Designing a minibinder against a Gordonia CsbD-like domain-containing protein

The target is a CsbD-like domain-containing protein from Gordonia: MDKDEAKTGLAGVVEGVKGKAKEMTGKVMGDEEVTGQGLEEQKAAAAKRDSARHAAEADKHQAQADAKHTEADLREER

The starting binder is: SRRLRRAGRRISERLLKEKSGEIDEDGQRLLDLQDKLLDPNTSADEVDRSFDEIERIGKKFGKMVLARILMIIAVVAAN

Computed backbone of the complex, before any changes:
Amino acid sequence: MDKDEAKTGLAGVVEGVKGKAKEMTGKVMGDEEVTGQGLEEQKAAAAKRDSARHAAEADKHQAQADAKHTEADLREER
Amino acid sequence: SRRLRRAGRRISERLLKEKSGEIDEDGQRLLDLQDKLLDPNTSADEVDRSFDEIERIGKKFGKMVLARILMIIAVVAAN
């Protein structure tokens, strides 16, 4: 995983903590607006984590494809 | 920031001492879970488990103490 993808994923985890803490605070206090804010923040954080995960999976898939391609080329040079 | 995490821990320690007189094993666990949640290296899975544990243990201390600890976590995480 490159640095930008890891950094985006890490930021998503941090934003998720904030959002979850807000949601739980809102539920405990009976504050529907704070609860809703926390849920929306969690949605945004999850989207960031999903984006980072998809990018990392694509990088891994491309690296695997590159290795497979190189292996095939070497076999053809007999 | 590290400074804000330390200040947040001190505030949470004060809350638990005011509620229970001393910080018992459950109180100490709550403080450790707060620090873990605010550690930027904590994995998403560990974060999820930590919130579940905070909710479970926090019921012992009552909903106002639990809400204040969660609010401290939200404030420190925002900065």
């Amino acid at each position: 995983m490159d640095k930008d993808e890891a950094k985006t994923g890490l930021a998503g985890v941090v934003e998720g903590v904030k959002g979850k803490a807000k949601e739980m605070t809102g539920k405990v206090m009976g504050d529907e607006e704070v609860t809703g804010q926390g849920l929306e923040e969690q949605k945004a954080a999850a989207a960031k984590r999903d984006s980072a995960r998809h990018a990392a999976e694509a990088d891994k898939h491309q690296a695997q494809a590159d290795a497979k391609h190189t292996e095939a080329d070497l076999r053809e040079e007999r | 920031s590290r400074r804000l995490r330390r200040a947040g821990r001190r505030i949470s320690e004060r809350l638990l001492k005011e509620k229970s007189g001393e910080i018992d094993e459950d109180g100490q666990r709550l403080l450790d879970l707060q620090d873990k949640l605010l550690d930027p290296n904590t994995s998403a899975d560990e974060v999820d488990r930590s919130f579940d544990e905070i909710e479970r243990i926090g019921k012992k201390f009552g909903k106002m103490v639990l809400a204040r600890i969660l609010m401290i976590i939200a404030v420190v995480a925002a900065n």

Every structure and outcome here is computed rather than measured, and real binding may differ.

Problem: The starting binder is our first template, meaning the best design so far. Its loop residue P40 grazes target L10. Does P40→M help, hurt or make no difference?

Solution: It is predicted to help, and the mutant becomes the template. M40 reaches target V14; either that contact or the removal of a rigid proline may explain the gain.

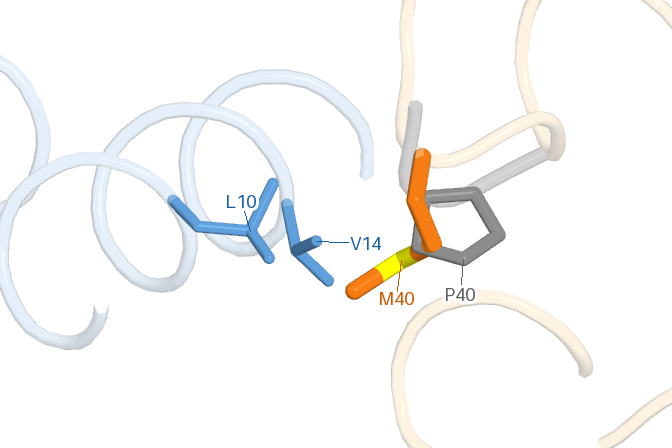
P40→M beside target L10 and V14, with the old side chain gray, the new one orange and target residues blue. Dashes in these pictures mark polar contacts in a single prediction; only those that persist from model to model count as bonds in the text.

Problem: L70, in binder helix 4, rests on target M24 and T25. Would L70→Y be preferred over the template?

Solution: No, the template is expected to bind better. Y70 meets target V17, K20, A21 and M24 in a different pose, suggesting that the ring is awkward to accommodate in this template.

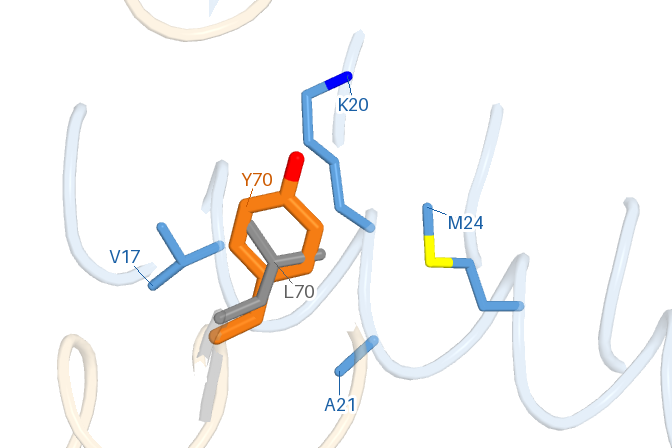
L70→Y near target V17, K20, A21 and M24, overlaid in the new pose.

Problem: K63, in binder helix 4, touches target V28. Does K63→Y weaken or strengthen association?

Solution: It greatly weakens predicted association, leaving no reliable pose. A rigid ring may fit poorly among these particular neighbors.

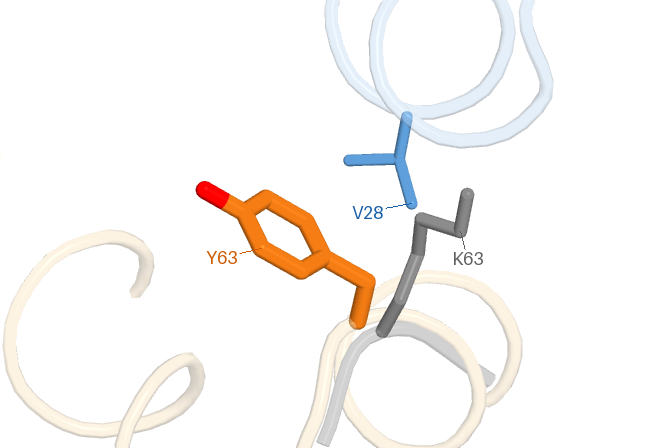
K63→Y near target V28, overlaid in the earlier pose.

Problem: F51, in binder helix 3, covers target V17, K20, A21 and M24. Is F51→N helpful, harmful or neutral?

Solution: Very harmful in the model, which cannot place the binder confidently. Small, polar asparagine probably cannot cover this largely nonpolar patch.

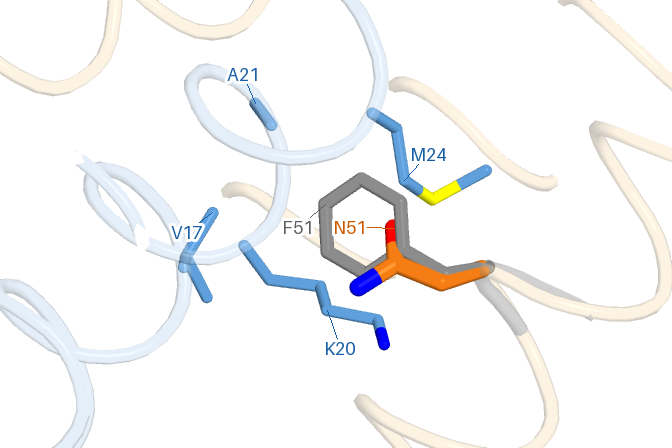
F51→N near target V17, K20, A21 and M24, in the earlier pose.

Problem: Binder A44, in helix 3, grazes target R49. In helix 4, M71 grazes target T25, and A74 target K18, A21 and K22. Would A44→L/M71→Q/A74→E be preferred?

Solution: Yes, it is predicted to bind better and becomes the template. L44 contacts target V13 and R49, Q71 meets target T25, and E74 forms a salt bridge with target K22. Together these seem to outweigh binder L37 and A67 losing target V17 and V28, respectively.

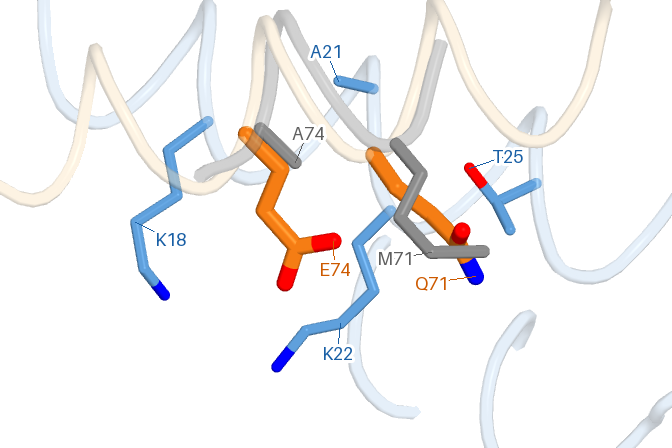
M71→Q/A74→E near target K22 and T25.

Problem: Binder M40 touches target L10 and V14, L70 target M24 and T25, and A77, in helix 4, target K18. Does M40→W/L70→N/A77→N weaken or strengthen association?

Solution: It weakens modelled association. W40 keeps both partners and N77 adds target V14 and V17. However, N70 and binder E55 lose target M24, with E55 now pairing with target K27. Uncovering that methionine may be the cost.

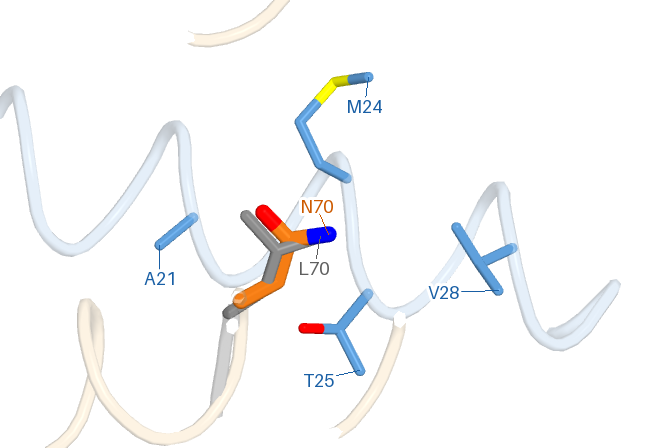
L70→N near target M24 and T25.

Problem: Binder E74 pairs with target K22. Does E74→K help, hurt or change nothing?

Solution: It hurts predicted binding badly. K74 still touches target K22, but the salt bridge disappears and binder Q71 loses target T25. Repulsion between the lysines is the likely cause.

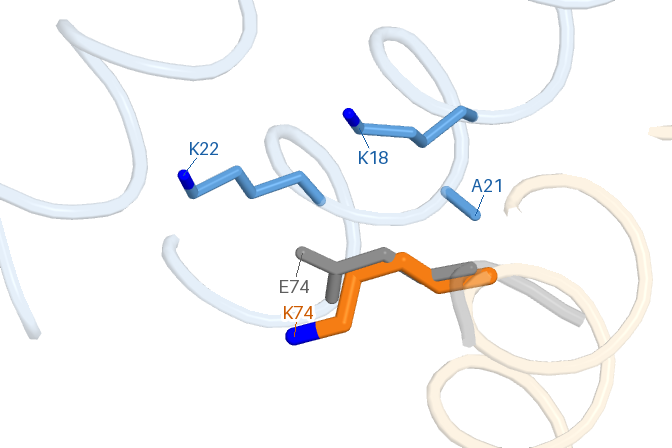
E74→K near target K18, A21 and K22.

Problem: Binder L70 still lies against target M24 and T25. Would L70→Y be preferred over the present template?

Solution: No, they are expected to bind about equally, so leucine stays. Y70 keeps both contacts and adds target V28, while binder F51 loses target M24, perhaps an even trade.

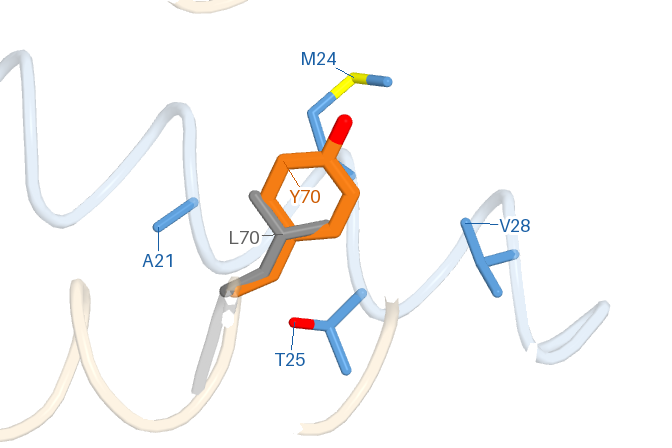
L70→Y near target M24, T25 and V28.

Problem: Binder F51 covers target V17, K20, A21 and M24; I73, in helix 4, touches target A21; and E74 pairs with target K22. Does F51→A/I73→V/E74→S weaken or strengthen association?

Solution: Predicted association is far weaker, with no dependable pose. All three side chains shrink, plausibly sacrificing both nonpolar packing and charge pairing.

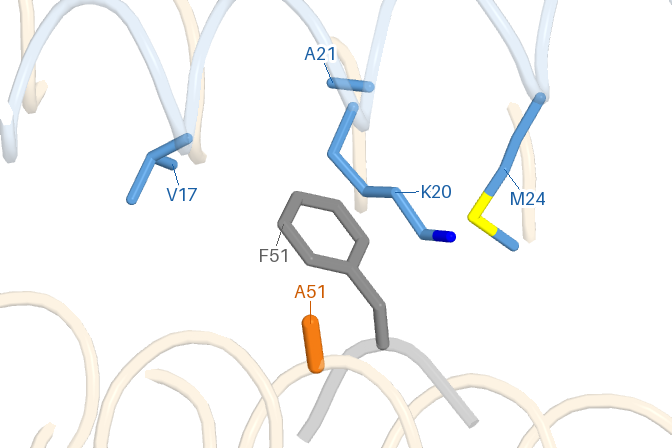
F51→A near target V17, K20, A21 and M24.

Problem: Binder F51 sits on that same patch, K63 on target V28 and Q71 on target T25. Is F51→Y/K63→Y/Q71→T helpful, harmful or neutral?

Solution: Very harmful in the prediction, and the pose is uncertain. Burying a hydroxyl at position 51 may be costly, but K63→Y alone hurts an earlier template, so the blame is unclear.

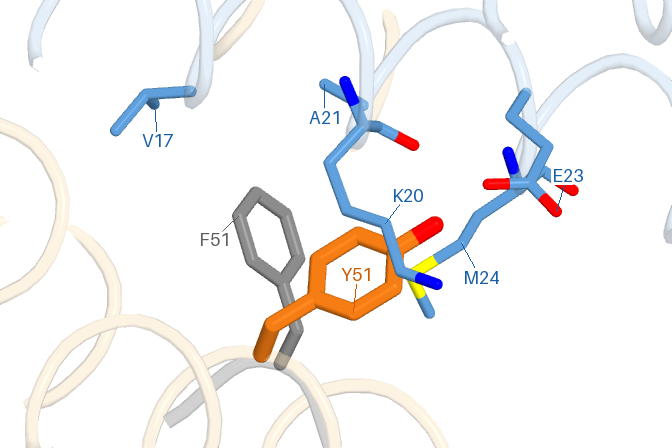
F51→Y near target V17, K20, A21 and M24, in the earlier pose.

Problem: Along binder helix 4, L66 touches target V28, A67 target M29, and L70 target M24 and T25. Would L66→K/A67→K/L70→Q be preferred?

Solution: No, the template is expected to bind far better. The mutant finds no convincing placement, probably because charged and polar groups now face a greasy surface.

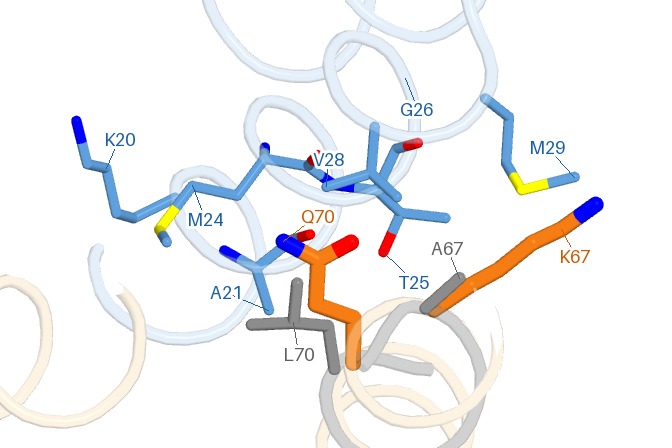
A67→K/L70→Q near target M24, T25, V28 and M29, in the earlier pose.

Problem: With binder L70 against target M24 and T25, does L70→K alone weaken or strengthen association?

Solution: It sharply weakens computed association, and no trustworthy pose emerges. This nonpolar spot likely offers nothing to offset a buried charge.

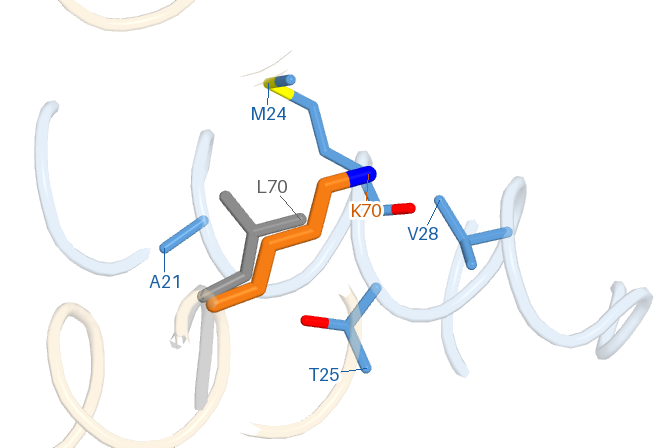
L70→K near target M24 and T25, in the earlier pose.

Problem: Binder E55, in helix 3, touches target M24, K63 target V28, and A77 target K18. Does E55→Q/K63→M/A77→V help, hurt or change nothing?

Solution: It hurts greatly in the model. Without a reliable pose, the contacts cannot say whether the lost charges or the branched valine matter more.

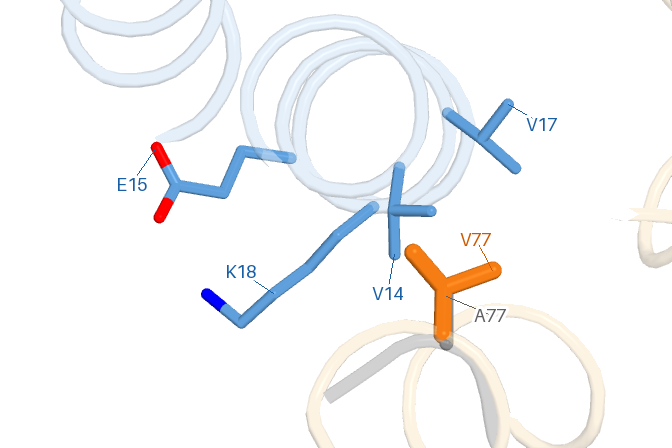
A77→V near target V14, V17 and K18, in the earlier pose.

Problem: Binder L44 contacts target V13 and R49, Q71 target T25, and E74 target K22. Would L44→E/Q71→E/E74→A be preferred?

Solution: No, the template is predicted to bind better. E44 gains a salt bridge to target R49 but loses V13, E71 only skims target T25, and A74 gives up target K22. The new charge pair apparently cannot repay these losses.

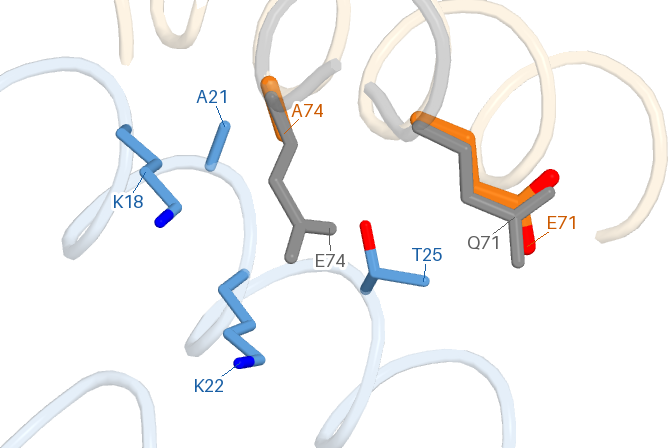
Q71→E/E74→A near target K22 and T25.

Problem: Binder K63 leans on target V28. Does K63→R weaken or strengthen association?

Solution: Neither, by prediction, so lysine stays. R63 keeps that contact, presumably because arginine is also long, flexible and positive.

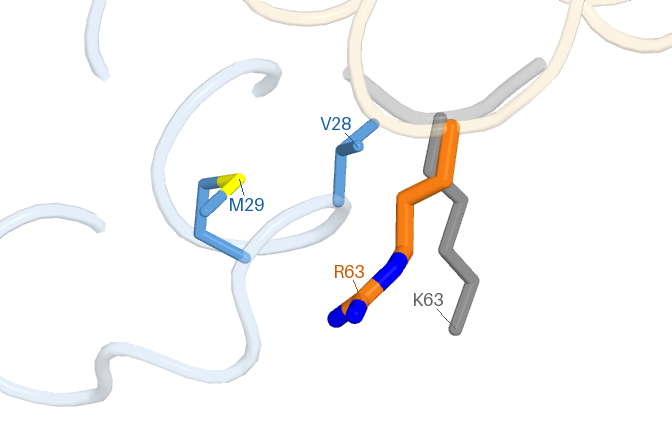
K63→R near target V28 and M29.

Problem: Binder M40 rests on target L10 and V14. Is M40→Q helpful, harmful or neutral?

Solution: About neutral in the model, and methionine stays. Q40 merely brushes target L10, so the earlier gain here may owe more to replacing proline than to nonpolar contact.

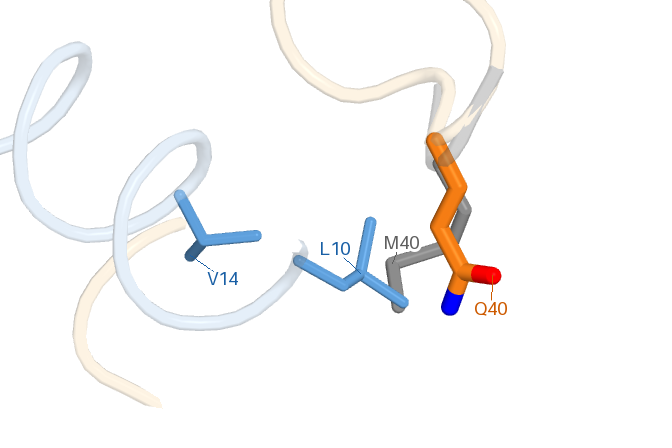
M40→Q near target L10 and V14.

Problem: L37, in binder helix 2, grazes target V17, while I73 touches target A21 and A77 target K18. Would L37→N/I73→F/A77→S be preferred?

Solution: No, the template is expected to bind far better. N37 stays marginal, F73 trades target A21 for V17, S77 adds target V17, and binder D48 pairs with target K20. These contacts do not explain so large a loss.

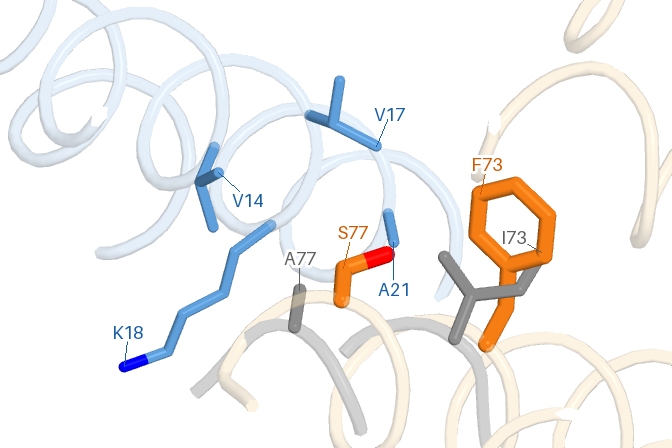
I73→F/A77→S near target V17, K18 and A21.

Problem: Binder K63 touches target V28, L70 target M24 and T25, and I73 target A21. Does K63→Y/L70→Y/I73→M weaken or strengthen association?

Solution: It strengthens predicted association and becomes the template. The pose shifts, putting Y63 on target M24 and K27, Y70 on target K20, A21 and M24, and M73 on target V17. Binder L44 trades target V13 for G9, A52 and R53, while binder V47 and F51 lose target V17 and A21, respectively. Neither tyrosine helps when tried alone, so the substitutions may cooperate in this shifted pose.

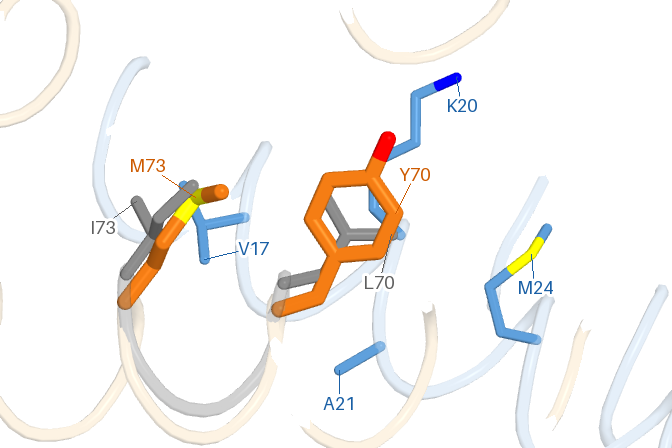
L70→Y/I73→M near target V17, K20, A21 and M24, overlaid in the new pose.

The best design overall carries P40→M/A44→L/K63→Y/L70→Y/M71→Q/I73→M/A74→E and is predicted to bind far better than the start: SRRLRRAGRRISERLLKEKSGEIDEDGQRLLDLQDKLLDMNTSLDEVDRSFDEIERIGKKFGYMVLARIYQIMEVVAAN

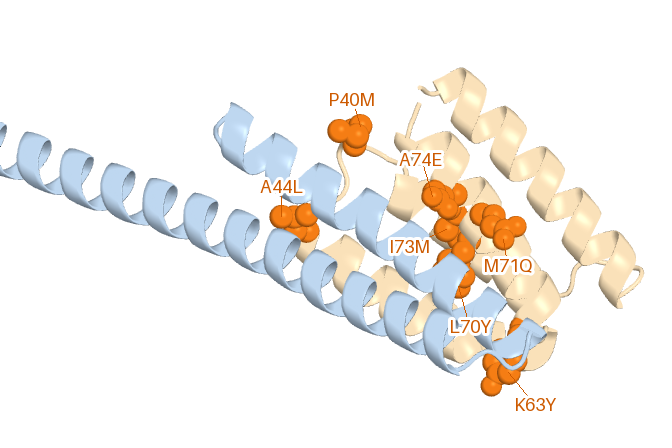
The final complex, with the target pale blue, the binder pale orange and substituted side chains as orange spheres.

The predictions favor a binder that covers the target's helical stripe of V17, A21, M24 and V28 with nonpolar side chains. That means phenylalanine at binder position 51, with L66 and A67 nonpolar, and leucine or tyrosine at 70. Tyrosines at 63 and 70 are favored only together and alongside M73. Leucine at 44 extends the interface toward target R49 and A52, while position 40 accepts methionine or glutamine.

Around this core, the predictions favor acidic side chains. In the final model, binder D45 pairs with target R53, D48 with target R49 and R53, and E55 with target K20. Binder E74, which pairs with target K22 before the shift, now lies against target K18. The changes to avoid are small or polar replacements for binder F51, lysine at 70 or 74 and, less certainly, other polar or charged groups at 66, 67 and 70.